# Mutating a minibinder against a gamma-butyrobetaine hydroxylase-like domain

The target is a bacterial gamma-butyrobetaine hydroxylase-like N-terminal domain-containing protein, and the starting design is a 64-residue minibinder that lies against it strand to strand.

Target sequence: MEKHIPVEINHVKAQRLVRITWDDGHVGDYPLEHLRGYCPCALCQGHDAALGTKFISVPGVGLQTIAPVGNYAVEFHWQDGHSTGIYSYDYLRSLCPCAACVSEQESE

Starting design: EITVTGRKEDGTYFFEFRVGDNLFIIPANKNDYEKIIERMREKLSEKDFREMLRKFKKVWDEIQ

A model of the two together, with the target as the first chain:
């Protein structure tokens, strides 16, 4: 399984999304509510990680900044004060909502 | 106003470019200097690119 590394992470404030360009040339546009809703931290997912990733709706969420965690992940610092989720690059790639990625999942 | 910051962690770099309302984060290594410049040239007006380039060169030199 090929690991992918982002070469750019862009907060496009006017469009309320984070755009990630990957080392294979793929580009994913992640709406802020999508990222916030799939926050992987224990508070958002509950203490039972065996149930998989749970989506939480936070309409109108704003992003303050993006901070590195080592060389493998980022934290998103949300304007509601939430910042405890560590989004690995692998996790972000798995969350990509672009039509091509969604289409490929449906074709399989 | 254009703001450029950078940090080095575990042999990797994390550059932050704030341009107007947009934030560009570029994870990088020591070999990516020219790649970063080319990437930002594609995103910015000529005027903004010149200011970004001046600031980025300073930050890059400081964190080597």
């Amino acid at each position: 399984m090929e690991k992918h590394i982002p070469v750019e992470i862009n907060h496009v404030k006017a469009q309320r999304l984070v755009r990630i360009t990957w080392d294979d040339g793929h580009v994913g546009d992640y709406p802020l509510e999508h990222l916030r809703g799939y926050c992987p931290c224990a508070l958002c997912q509950g203490h039972d990680a065996a149930l998989g990733t749970k989506f939480i709706s936070v309409p109108g969420v704003g992003l303050q900044t993006i901070a590195p965690v080592g060389n493998y992940a980022v934290e998103f610092h949300w304007q509601d004060g939430h910042s405890t989720g560590i989004y690995s690059y692998d996790y972000l790639r798995s969350l990509c909502p672009c039509a091509a990625c969604v289409s490929e999942q449906e074709s399989e | 106003e254009i703001t450029v910051t950078g940090r080095k962690e575990d042999g990797t770099y994390f550059f932050e470019f704030r341009v107007g309302d947009n934030l560009f984060i570029i994870p990088a290594n020591k070999n990516d200097y020219e790649k970063i410049i080319e990437r930002m040239r594609e995103k910015l007006s000529e005027k903004d690119f010149r200011e970004m380039l001046r600031k980025f060169k300073k930050v890059w030199d400081e964190i080597q």

On the binder's third strand, Leu23 and Ile25 make backbone hydrogen bonds with target His11 and Ile9 respectively, and both rest against target Ile66. Binder Arg7, Glu9, Thr12 and Phe14, on the first two strands, cover target Pro68, Gly70, Asn71 and Val74. From the binder's first helix, Arg39 and Lys43 reach target Glu8. All structures here, and all effects judged from their interfaces, are computed rather than measured. Each candidate is made from the template, meaning the best design so far.

1. E9N, T12S, P27V and R39Y give a large predicted loss. In the template, binder Glu9 and Thr12 touch the target's Gly70 and Asn71, and binder Arg39 lies against target Val7 and Glu8. The candidate cannot be placed reliably, so there are no new contacts to explain the loss, though removing a positive charge near a glutamate may contribute.

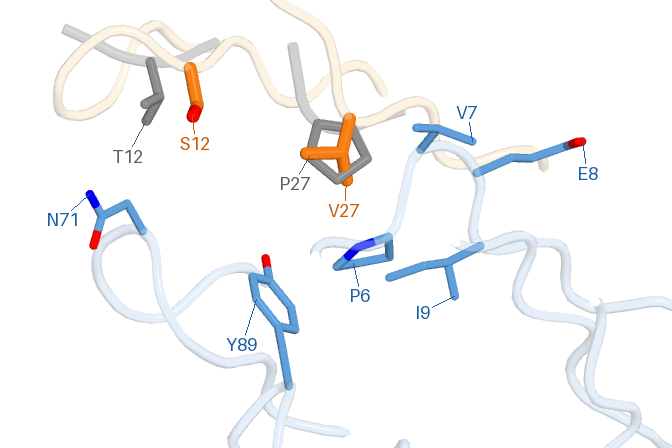
P27V and T12S with target Val7, Glu8 and Asn71, showing old side chains in gray, new ones in orange and target residues in blue. Here and below, any dashes link polar atoms that lie close in one sampled model; the discussion ignores those that don't recur across predictions.

2. E9Q, E16P and I26V are predicted to destabilize the complex severely. Binder Glu16 and Ile26 only graze the target beforehand, yet no dependable binding mode remains. Proline lacks a backbone NH and fits poorly within a sheet, so damage to the binder's second strand is a plausible cause.

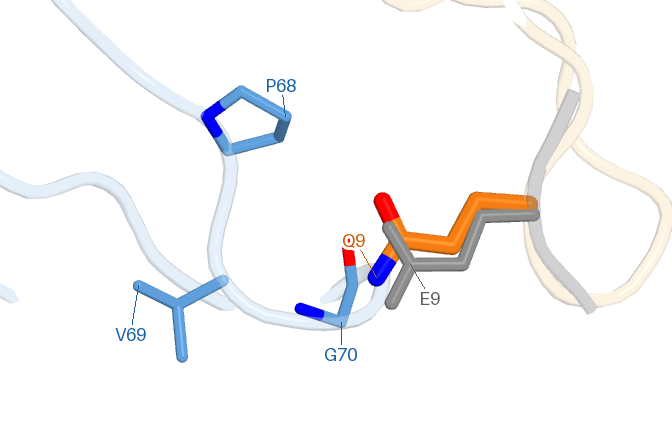
E9Q, laid onto the template's pose, near target Pro68, Val69 and Gly70.

3. F14W, L23M and P27L make a better predicted binder, which becomes the template. Binder Phe14 touches target Pro68 and Val74, while the larger tryptophan also reaches Ile9, Ile66 and Ala67 on that hydrophobic patch. Binder Leu27 gains a backbone hydrogen bond with target Val7 and packs against it and target Ile9. Binder Met23 keeps its backbone bond, and Thr12 leaves target Asn71. Broader packing and longer strand pairing could both be helping.

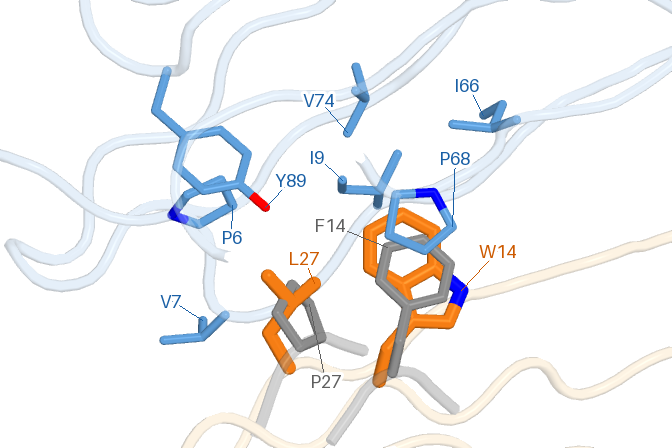
F14W and P27L among target Val7, Ile9, Ile66, Pro68 and Val74.

4. For R18W, D21E and I25R, the predicted effect is negative. The binder sits differently: its residue 25 pairs with target Val7 instead of Ile9, and its residue 18 trades a hydrogen bond to target Thr65 for packing on the hydrophobic patch. Arginine probably cannot occupy the nonpolar site that binder Ile25 fills.

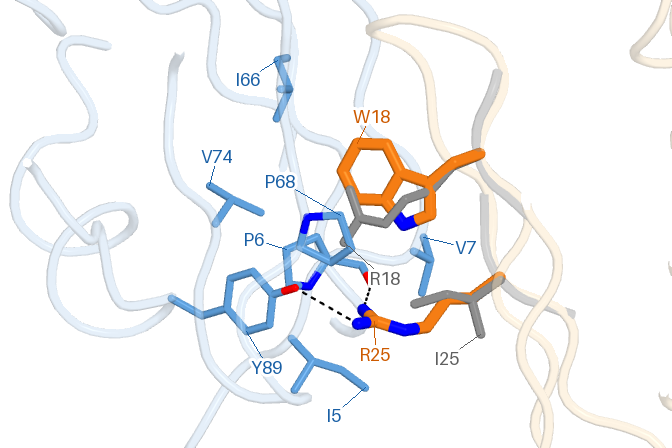
I25R and R18W with target Val7, Ile66, Pro68 and Tyr89, the old binder laid onto the new pose.

5. D10N, D21I and F24R are predicted to weaken binding. Binder residue 24 leaves target Asn10 to form a salt bridge with Glu8, while binder Lys43 stops packing against that glutamate. Binder Ile21 still touches target Lys13 but offers no complementary charge. The new salt bridge apparently does not make up for the other changes.

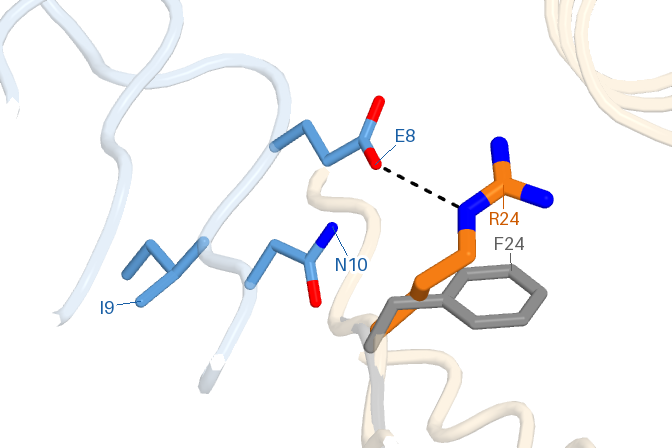
F24R beside target Glu8, Ile9 and Asn10.

6. R7W, D10L and F24M yield a poorer predicted binder. Binder Trp7 stays on target Pro68, and binder Leu10 and Met24 add contacts with target Asn71 and Glu8. Meanwhile binder Trp14, Leu27 and Lys43 lose packing against target Ile9, Val7 and Glu8 respectively, which may outweigh the additions.

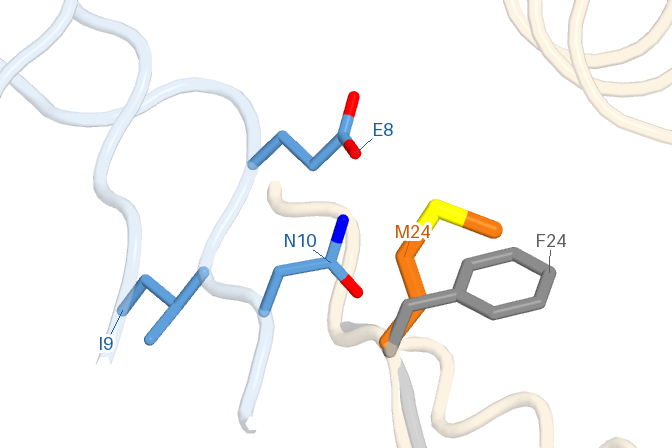
F24M alongside target Glu8, Ile9 and Asn10.

7. With D10K, W14F and R18F comes a large predicted loss. Binder Phe14 reaches only target Pro68 and Asn71, and binder Phe18 cannot replace arginine's hydrogen bond to target Thr65. Binder Lys10 finds no lasting partner, and Ile25 loses its packing against target Ile9. Thinner hydrophobic coverage and the missing hydrogen bond may act together.

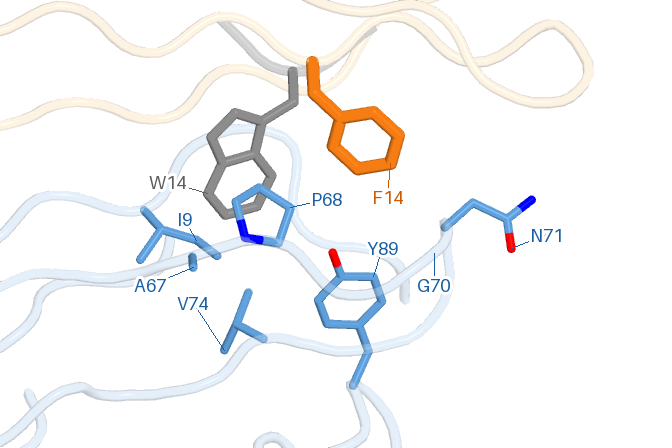
W14F with target Ile9, Pro68, Asn71 and Val74.

8. R7Y, M23F and L27V leave predicted binding about the same, so the template stays. Binder Tyr7 keeps contact with target Pro68, binder Phe23 spreads over target His11, Thr65 and Ile66, and the shorter binder Val27 no longer reaches target Ile9. The backbone bonds at 23 and 27 survive, suggesting that these positions accept various hydrophobic side chains while the pairing holds.

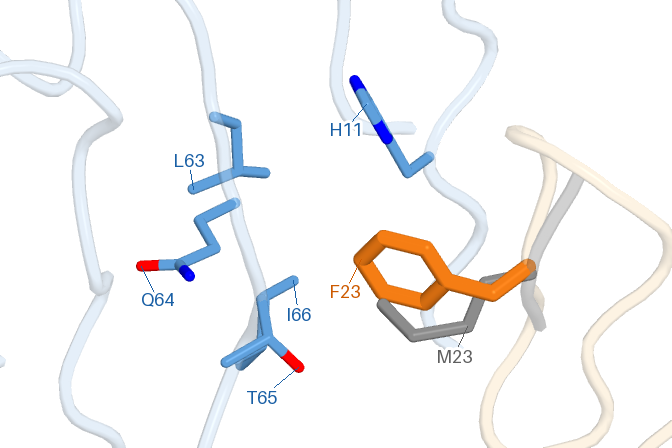
M23F near target His11, Thr65 and Ile66.

9. E9R, I25T, L27N and K43E are predicted to weaken binding drastically. No credible arrangement emerges, so only the old contacts offer clues. Binder Ile25 and Leu27, which cover target Val7, Ile9 and Ile66 between them, both turn polar, and the lysine paired with target Glu8 becomes a like charge. Either change could be costly.

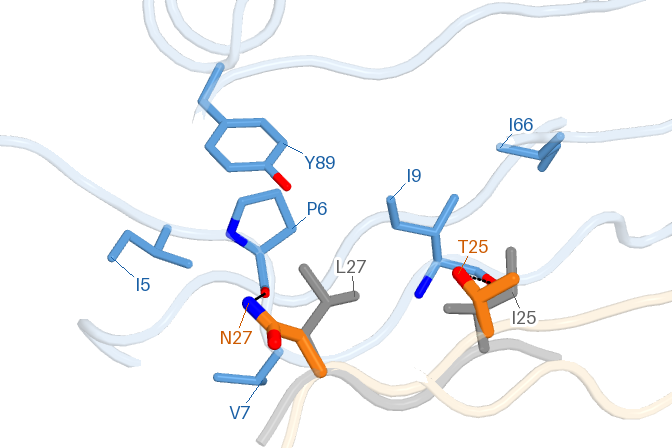
L27N and I25T with target Val7, Ile9 and Ile66.

10. The predicted effect of E9Y, D21E and F24K is roughly neutral, and they are not kept. Binder Tyr9 extends to target Asn71, and binder Glu21 and Lys24 form salt bridges with target Lys13 and Glu8. However, that glutamate loses binder Lys43 and now lies near binder Glu42, while binder Trp14 loses target Ile9. The changes seem to cancel.

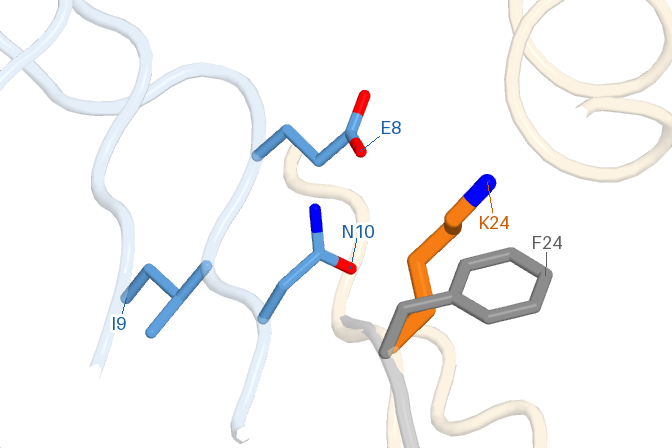
F24K next to target Glu8, Ile9 and Asn10.

11. F24R, I26M and K43R bring no clear predicted gain or loss, leaving the template in place. Binder Arg24 and Arg43 both form salt bridges with target Glu8, and binder Met26 packs against it, but binder Arg39 loses its own bridge. Some packing on target Val7 and Ile9 also goes. Positive charges around this glutamate appear to substitute for one another.

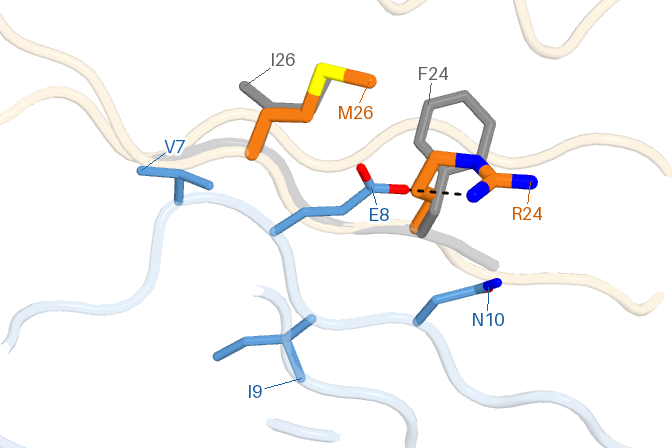
F24R and I26M along target Val7, Glu8, Ile9 and Asn10.

12. E16G, D21N and L27K are predicted to destabilize the complex. The binder shifts, with its Asn21 hydrogen bonding to target His11, Gln64 and Ile66, while its Lys27 retains neither leucine's backbone bond to target Val7 nor its packing. Lysine likely suits that nonpolar site poorly, and glycine may loosen the binder's sheet.

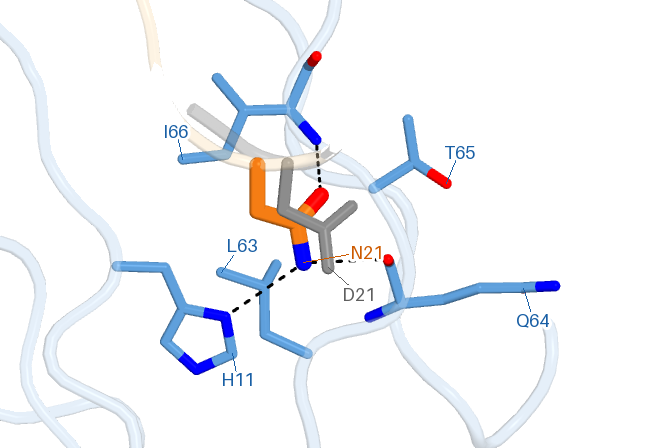
D21N with target His11, Gln64 and Ile66, the old binder laid onto the new pose.

13. E9I, D10K, K43L and I63L are predicted to strengthen binding, and all enter the template. Where binder Glu9 touches only target Gly70, isoleucine also covers target Pro68 and Asn71, and binder Lys10 settles against that asparagine too. Binder Leu43 gives up the salt bridge to target Glu8, and binder residue 63 stays out of contact. Better coverage of the target loop is a reasonable explanation, though no mutation is isolated.

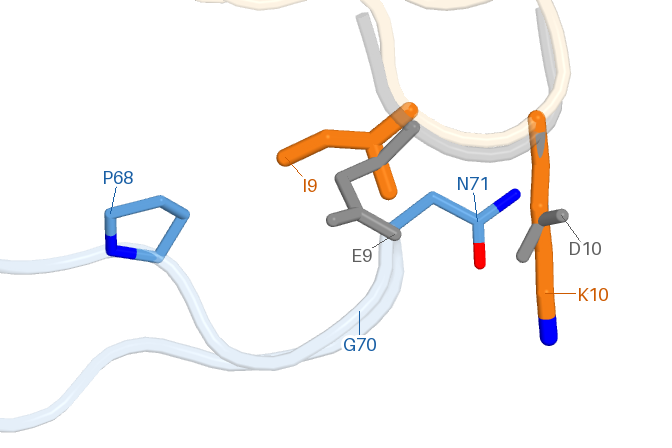
E9I and D10K by target Pro68, Gly70 and Asn71.

14. K10D, W14F and E42K make an about equal predicted binder and are not carried forward. Binder Asp10 still touches target Asn71, and binder residue 42 has no steady contact either way. Binder Phe14 keeps only target Ala67 and Pro68, but new contacts elsewhere, including a hydrogen bond from binder Glu16 to target Thr65, may compensate. Tryptophan is thus dispensable in this setting, which cautions against blaming candidate 7 on W14F alone.

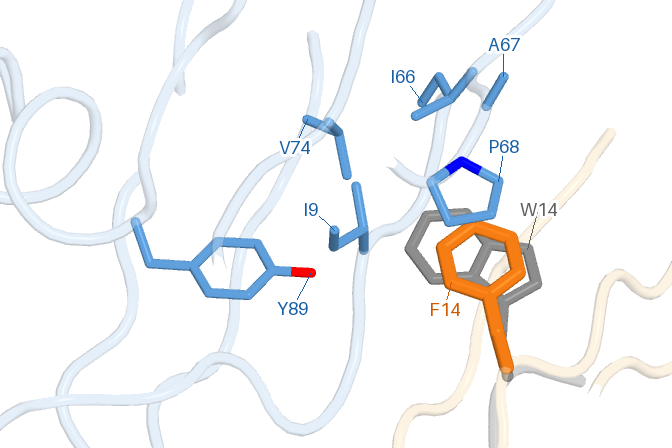
W14F facing target Ile9, Ile66, Ala67, Pro68 and Val74.

15. For I2V, E16H and L43F the predicted effect is positive, and this becomes the template. Their own contacts do not explain it: binder His16 only brushes target Thr65 and Ile66, as glutamate does, and binder Val2 and Phe43 make no lasting contact. The effect may be indirect. Binder Asn22 now packs against target Val12 and bonds to the backbone of target Lys13, and binder Arg18 switches from target Thr65 to the Gln64 backbone, although binder Leu27 loses some packing.

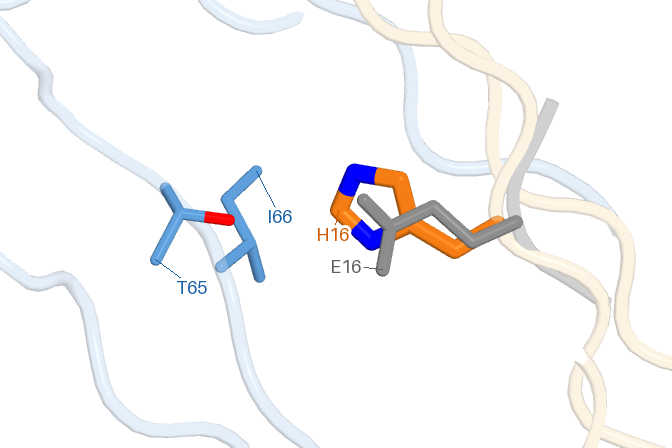
E16H near target Thr65 and Ile66.

16. I9T, H16F, M23L and R39H produce a much poorer predicted binder. The strand pairing slips, so that binder residue 23 bonds with target Ile9 instead of His11. Binder Phe16 lands on target Pro68, binder Thr9 swaps its packing for a hydrogen bond to target Asn71, and binder His39 loses target Glu8. Leu23 pairs with target His11 in the starting design, so it is unlikely to cause the slip alone.

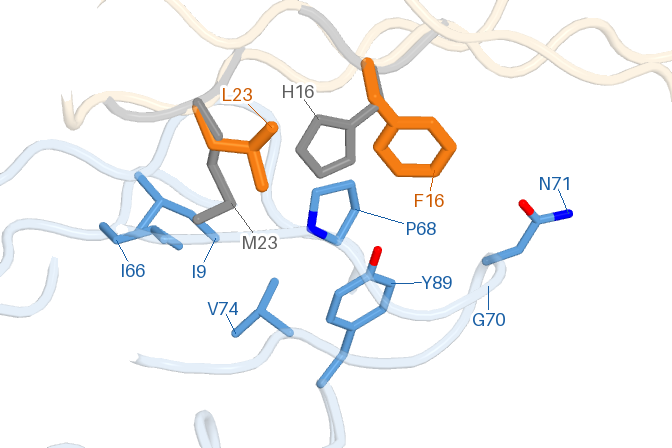
M23L and H16F with target Ile9, Ile66 and Pro68, the old binder laid onto the new pose.

17. W14V, D21E and I25V have a strongly negative predicted effect. The candidate has no reliable placement. In the template, binder Trp14 and Ile25 both press on target Ile9 and Ile66, so shrinking them together probably leaves that patch underfilled. D21E preserves the charge and also appears in neutral candidate 10, making it a less likely cause.

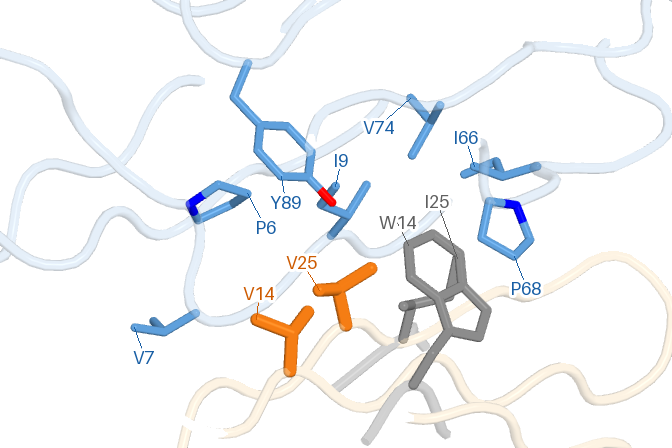
I25V and W14V with target Ile9, Ile66, Pro68 and Val74.

18. W14R, M23H and I25V are predicted to destabilize the complex greatly. Again the binder's position is too uncertain to read contacts from. All the replaced side chains touch target Ile66 in the template, and substituting a charged, a polar and a smaller one plausibly dismantles the hydrophobic center of the interface.

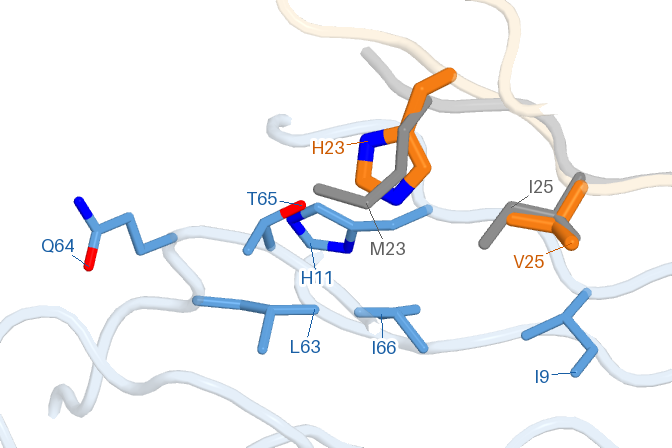
M23H and I25V, laid onto the template's pose, near target Ile9, His11 and Ile66.

19. K10N, D21N, F24L and R39E result in a steep predicted loss. Binder Asn21 loses the salt bridge to target Lys13, and binder Glu39 puts a like charge beside target Glu8 where arginine forms a bridge. Binder Leu24 and Asn22 no longer touch target Val12, and binder Asn10 only skims target Asn71. Spoiling both charge pairs is a likely contributor.

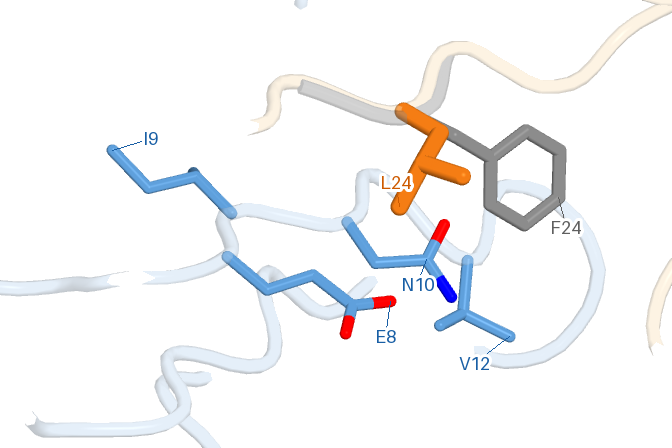
F24L beside target Glu8, Asn10 and Val12.

The best design overall is candidate 15, a far better predicted binder than the start. It carries I2V, E9I, D10K, F14W, E16H, L23M, P27L, K43F and I63L, accumulated through candidates 3, 13 and 15.

Final design: EVTVTGRKIKGTYWFHFRVGDNMFIILANKNDYEKIIERMREFLSEKDFREMLRKFKKVWDELQ

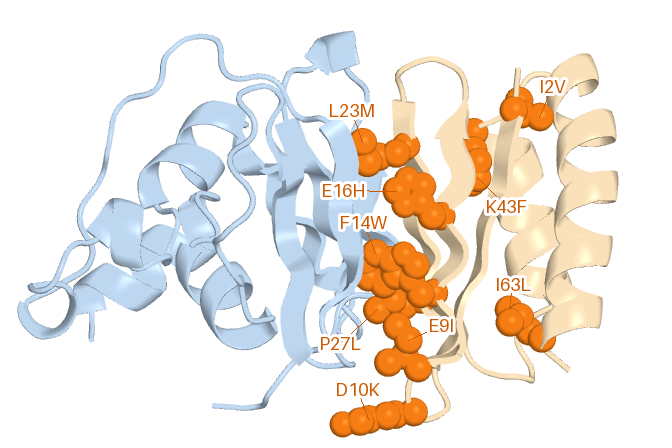
The whole final complex, with the target in pale blue, the binder in pale orange and side chains that differ from the start as orange spheres.

Because the mutations come in groups, the preferences of single positions are inferences. The predictions favor a binder strand whose residues 23, 25 and 27 pair with the backbone of target His11, Ile9 and Val7 and carry hydrophobic side chains: methionine or phenylalanine at 23, isoleucine at 25, and leucine or valine at 27. They also favor an aromatic residue at binder position 14, with tryptophan covering most of the patch around target Ile66 and Pro68, and a sizable nonpolar residue at binder position 9 against target Gly70 and Asn71.

At the edges, the predictions favor an acidic binder residue 21 facing target Lys13, binder Arg39 facing target Glu8, and hydrogen bonds from binder Arg18 and Asn22 to the target backbone. Extra positive charge around target Glu8 brings no predicted gain. The changes to avoid are those that accompany predicted losses: small or charged side chains at binder position 14, smaller or polar ones at 25, polar ones at 23 or 27, proline or glycine at 16, and replacement of Arg18 or Arg39.